# Fitting a nanobody to an SgcJ/EcaC family oxidoreductase

A site that mixes hydrophobic side chains, polar loops and charged groups poses a chemical problem: a binder must cover nonpolar surface without leaving polar atoms buried and unpaired. Here that site belongs to an SgcJ/EcaC family oxidoreductase from Streptomyces antibioticus, and the binder is a nanobody. Every structure and outcome below is computed, not measured.

Target sequence: MNIDTADIKAIEAIVATAERTQRAKDAEGFLALFHPDALWTTAHGKVLIGFDAIAEFTRTVLPAANWDGDVTYEAIHIEFLRPDVAAVKIRQIYHATEGDSEGSPLYVMTKQADGTWLLHAGQNTEVRV

Starting nanobody: QVQLQESGGGLVQAGGSLRLSCTASGRTLSSFSFGWFRQAPGKEREFVATVSARGDSTDYADSVKGRFTISRDNAKNTVYLQMNSLKPEDTAVYYCAALKLSRGGNFFADVYWGQGTQVTVSS

Numbering runs sequentially along each chain and follows no antibody scheme. Residues belong to the binder unless marked as the target's, and CDR1 to CDR3 are its variable loops. Each variant is built on and compared with the reference, the best design so far. Its swaps carry forward only if it becomes the new reference.

## 1. S52T+F107H

With S52T+F107H, predicted affinity falls. In the reference, S52 in CDR2 rests against target N66, while F107 in CDR3 meets target Y94 and hydrogen-bonds through its backbone to target H44. The variant cannot be placed reliably, so its contacts offer no explanation.

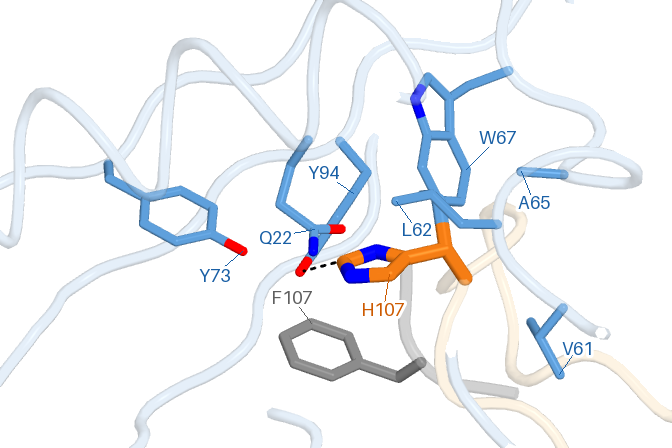
F107H, with the old side chain gray, the new one orange, and target residues including Q22, V61, W67 and Y94 blue. Dashes in these pictures mark polar contacts in a single prediction; a bond that most other predictions lack is treated as absent in the text.

## 2. L101Y+N106P

Predicted affinity rises with the CDR3 swaps L101Y+N106P, making this the reference. L101 has no stable partner, whereas Y101 reaches target Y94. N106 only grazes the target, whereas P106 lies against target W67 and V71. Either ring may help by burying nonpolar surface, and proline may also stiffen the loop.

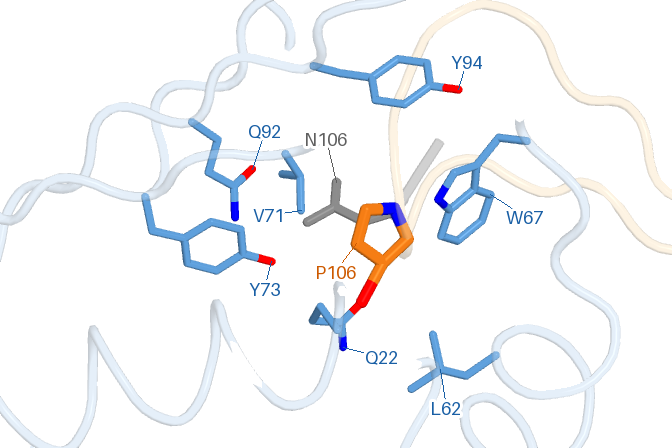
N106P among target L62, W67, V71 and Y94.

## 3. T50N+G104A

T50N+G104A makes predicted affinity fall sharply. T50 in CDR2 hydrogen-bonds to the backbone of target A64 and touches target N66, while G104 in CDR3 brushes target H44, Y94 and S101. No dependable binding geometry emerges for the variant, so the cause remains open.

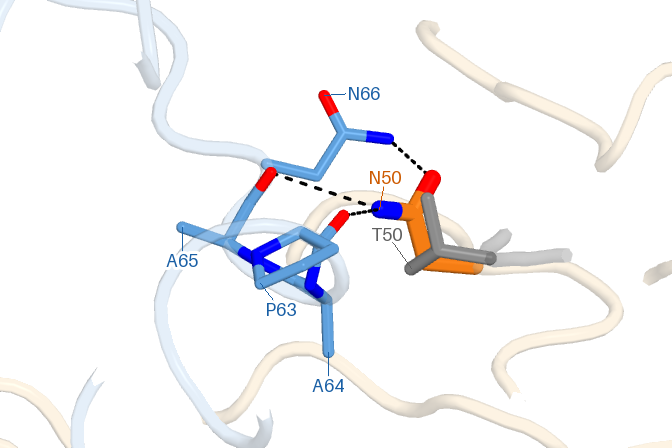
T50N beside target P63, A64, A65 and N66.

## 4. S102P+P106R

Predicted affinity falls when CDR3 takes S102P+P106R. P102 still touches target H44 but lacks serine's hydrogen bond to it, and R106 meets target Y94 in place of target W67 and V71. The binder shifts, and the contacts it gains elsewhere apparently fail to cover these losses.

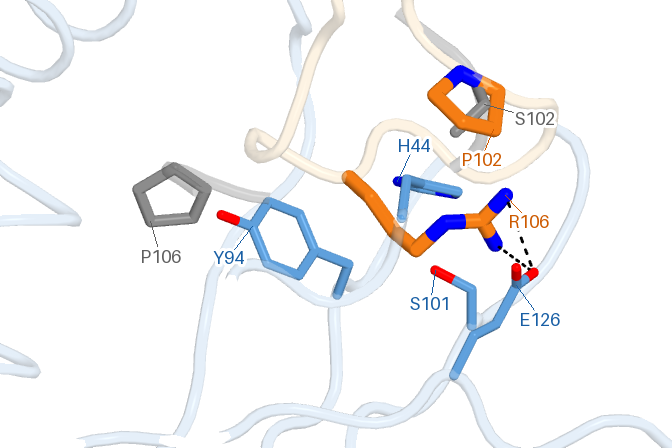
S102P+P106R near target H44, Y94, S101 and E126, with the old binder superimposed on the new pose.

## 5. R54K+S57M

The CDR2 swaps R54K+S57M leave predicted affinity about level, and the reference stands. K54 forms a salt bridge with target E98, which R54 hardly reaches. M57 exchanges serine's hydrogen bonds to target N66 for packing along target N66, W67 and D68. Gains and losses may cancel.

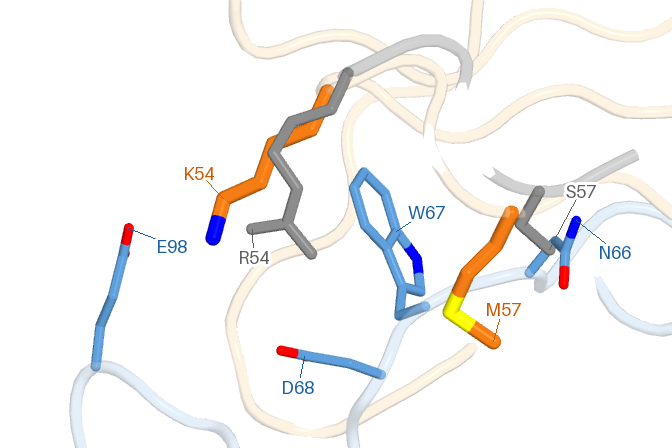
R54K+S57M with target N66, W67, D68 and E98.

## 6. T50P+F108N

With T50P+F108N, predicted affinity rises, and both swaps enter the reference. P50 stays against target A64 without threonine's hydrogen bond. In CDR3, position 108 moves from target W67 to the more polar target H44. As the binder resettles, Y101 hydrogen-bonds to the backbone of target V61 and A65, and D59 pairs with target K25. The benefit may therefore be indirect.

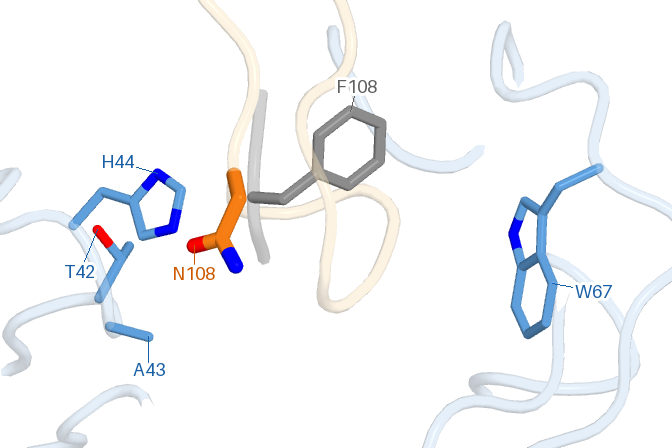
F108N with target T42, A43, H44 and W67.

## 7. S33N+P50T

Predicted affinity rises with S33N+P50T, which becomes the reference. S33 in CDR1 makes no lasting contact, but the longer N33 hydrogen-bonds to target N66 and the backbone of target A64. The restored T50 also bonds to that backbone. Satisfying these polar groups plausibly outweighs losing the salt bridge between D59 and target K25.

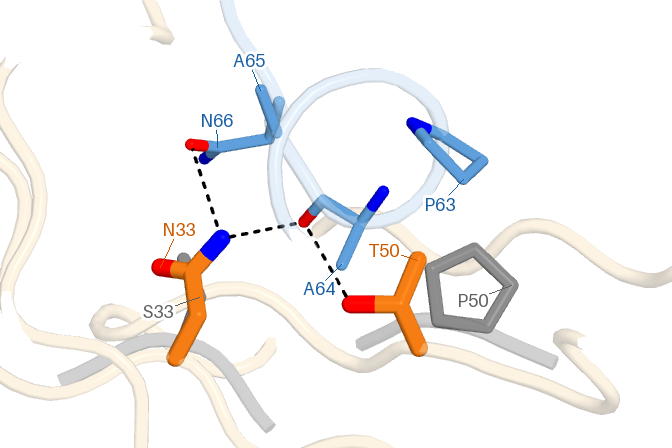
S33N+P50T along target P63, A64, A65 and N66.

## 8. P106F+N108A

P106F+N108A brings a large fall in predicted affinity. P106 nestles against target L62, W67 and Y94, while the bulkier F106 makes only glancing contacts. A108 still touches target H44 but loses asparagine's hydrogen bond. Poorer fit and the missing bond could both contribute.

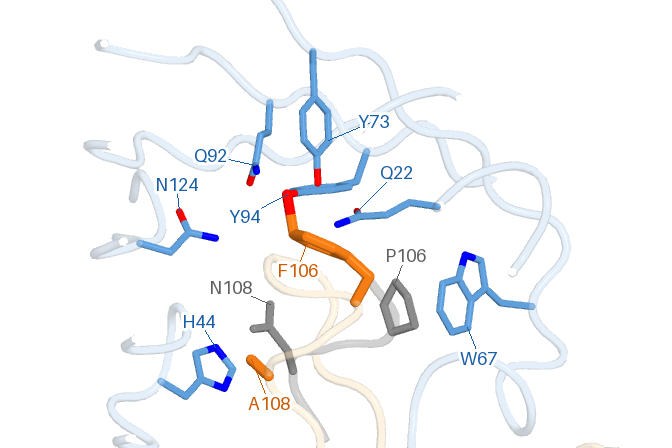
P106F+N108A with target Q22, H44, W67 and Y94.

## 9. R103T+P106L

Predicted affinity falls steeply with R103T+P106L in CDR3. R103 hydrogen-bonds to target H44 and the backbone of target D100, whereas T103 bonds to target S101 and E126. L106 keeps target L62 and W67 but trades target Y94 for Q22. Contacts alone do not explain so large a loss, though altered loop shape might.

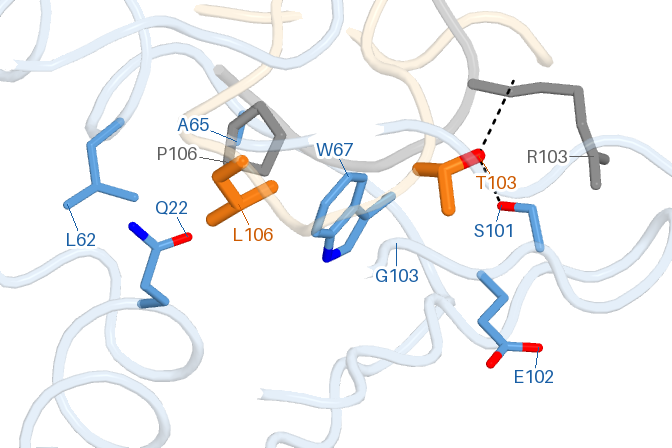
R103T+P106L near target Q22, L62, W67 and S101.

## 10. R103S+G104N

With R103S+G104N, predicted affinity falls. Position 103 loses its bonds to target H44 and D100 and takes over the backbone bond to target S101 from G104. N104 leans on target E126, which seems insufficient compensation.

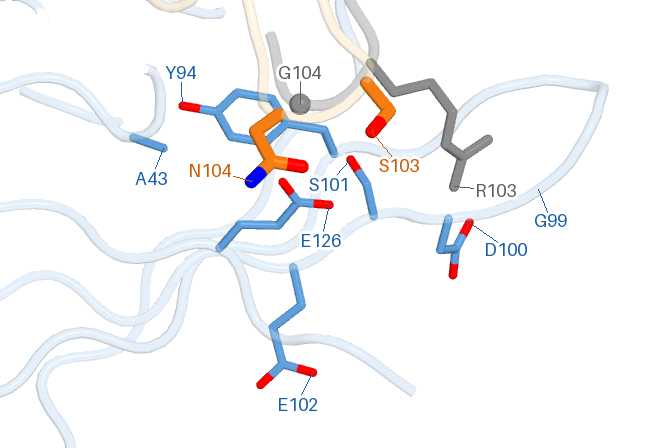
R103S+G104N near target D100, S101 and E126.

## 11. R103S+G104R

Predicted affinity also falls with R103S+G104R. S103 behaves as before, while R104 replaces glycine's backbone bond with packing against target S101 and a salt bridge to target E126. Complementary charge does not rescue the pair, suggesting that R103, G104 or both suit this turn better.

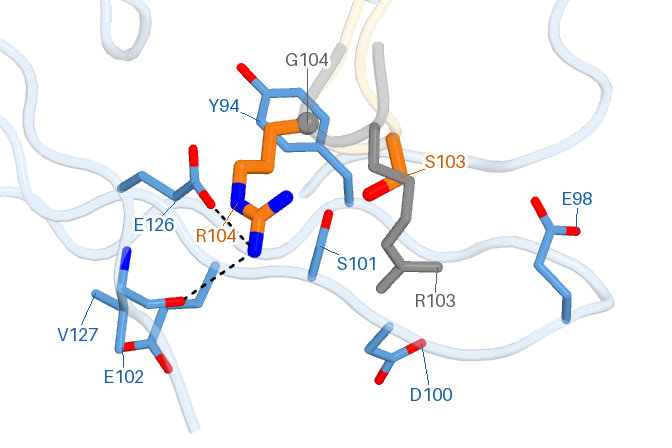
R103S+G104R with target D100, S101, E102 and E126.

## 12. G104N+N108Y

G104N+N108Y causes predicted affinity to fall markedly. N104 bonds to the backbone of target E102, and glycine's bond to target S101 disappears. Y108 spreads across target H44 and K46 but forfeits the hydrogen bond to that histidine. The larger side chains may disturb the loop's polar contacts.

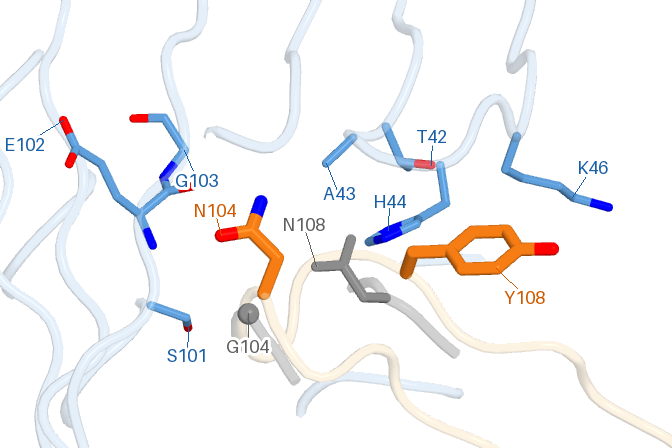
G104N+N108Y with target H44, K46, S101 and E102.

## 13. Y101F+G105K

With Y101F+G105K in CDR3, predicted affinity falls a long way. F101 retains the ring contacts with target V61, A64 and A65 but has no hydroxyl to bond to their backbone. K105 gains a salt bridge with target E126, where G105 merely skims target Y94. The lost hydroxyl is a plausible cause, as is losing glycine's flexibility.

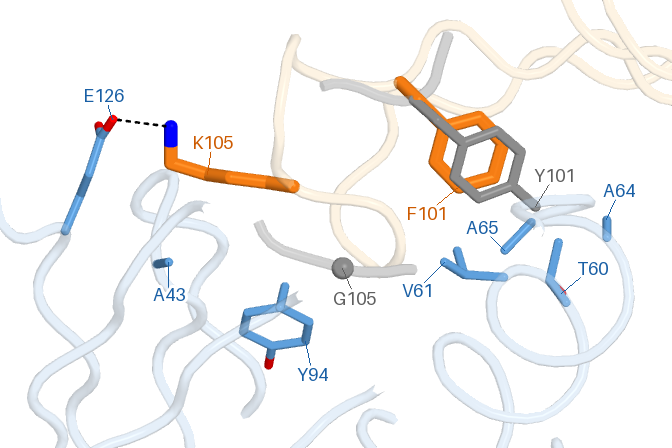
Y101F+G105K with target V61, A65, Y94 and E126.

## 14. D59E+R103N

Predicted affinity falls with D59E+R103N. In CDR2, the longer E59 turns a faint contact with target K25 into a salt bridge. N103 gives up target H44 and D100 and bonds to target S101, while G104 loses its bond there. Rearranging this turn may cost more than the charge pair returns.

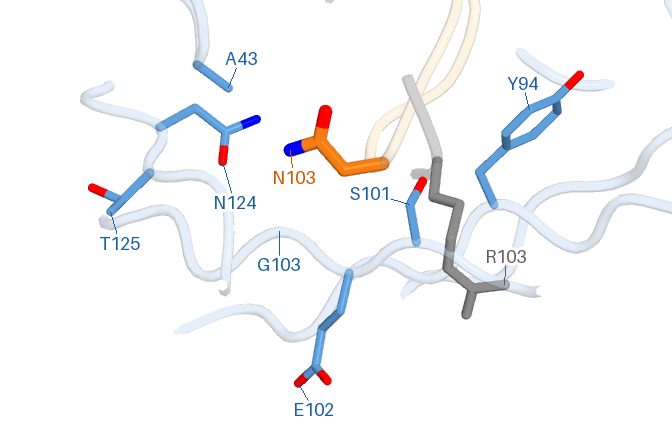
R103N near target S101, E102 and G103, with the old binder superimposed on the new pose.

## 15. Y101N+F107L

A steep fall in predicted affinity follows Y101N+F107L. N101 loses tyrosine's packing and backbone bonds and scarcely reaches target W67. L107 keeps target Q22 and F30 and adds target L62, but leaves target F57, T58 and V61. Both replacements appear too small to span the original surfaces.

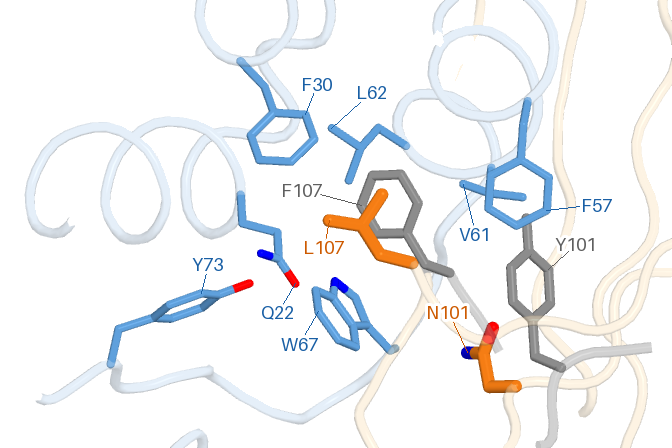
Y101N+F107L among target Q22, F30, F57, V61 and W67.

## 16. L99I+S102Y

Predicted affinity rises with the CDR3 swaps L99I+S102Y, giving a new reference. L99 presses against target A64, whereas I99 only brushes target T60, V61 and A64. Y102 lies against target H44, where S102 has no stable contact. The new ring contact may explain the gain, but neither swap is tested alone.

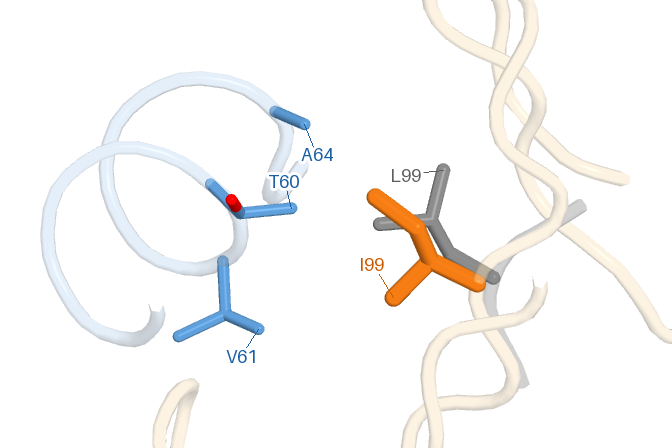
L99I beside target T60, V61 and A64.

## 17. S52D+P106F

With S52D+P106F, predicted affinity falls. D52 largely loses serine's contact with target N66. F106 covers target Q22, L62, A65 and W67 but loses proline's contact with target Y94. Every variant replacing P106 fares worse, suggesting that its compact, rigid ring matters, although each carries a second swap.

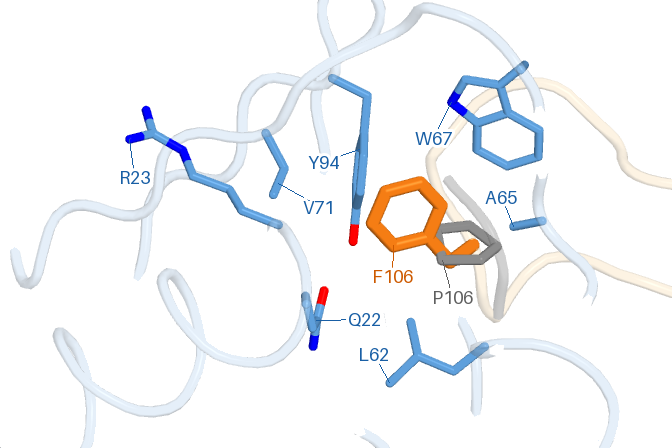
P106F among target Q22, L62, A65, W67 and Y94.

## The resulting design

Variant 16 is the best overall, with predicted affinity far above the start and a confidently modelled interface. It carries S33N+L99I+L101Y+S102Y+N106P+F108N, with threonine restored at position 50.

Final nanobody: QVQLQESGGGLVQAGGSLRLSCTASGRTLSSFNFGWFRQAPGKEREFVATVSARGDSTDYADSVKGRFTISRDNAKNTVYLQMNSLKPEDTAVYYCAAIKYYRGGPFNADVYWGQGTQVTVSS

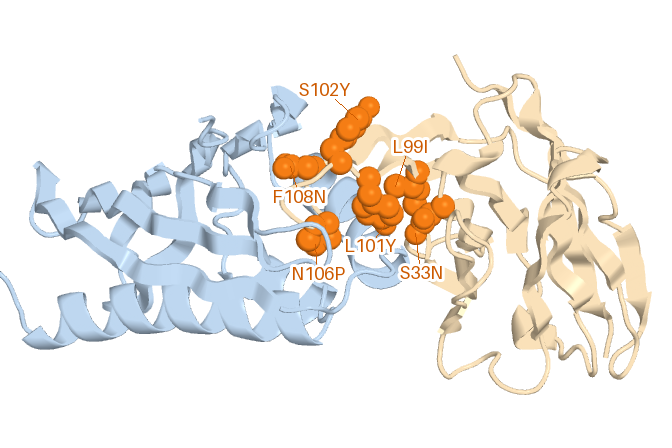
The final complex, with the target pale blue, the binder pale orange, and side chains that differ from the start as orange spheres.

## What this target wants

The predictions favor a CDR3 built around well-fitted rings. F107 occupies a largely hydrophobic patch that includes target F30, W40, F57, V61 and L62, while compact P106 meets target L62, W67 and Y94. Y101 both packs and hydrogen-bonds to the target backbone, and Y102 and N108 contact target H44.

Around target A64 and N66, the models favor small, neutral polar side chains: N33, T50 and S52. Framework aromatics F37, F47 and W113 cover target T60, P63 and A64, and E44 pairs with target R59, though no variant tests these positions.

Because the swaps come in pairs, single-position lessons remain inferences. Still, the predictions favor keeping R103, G104 and G105, and they disfavor replacing P106, shrinking Y101 or F107, or adding salt bridges at the expense of existing hydrogen bonds.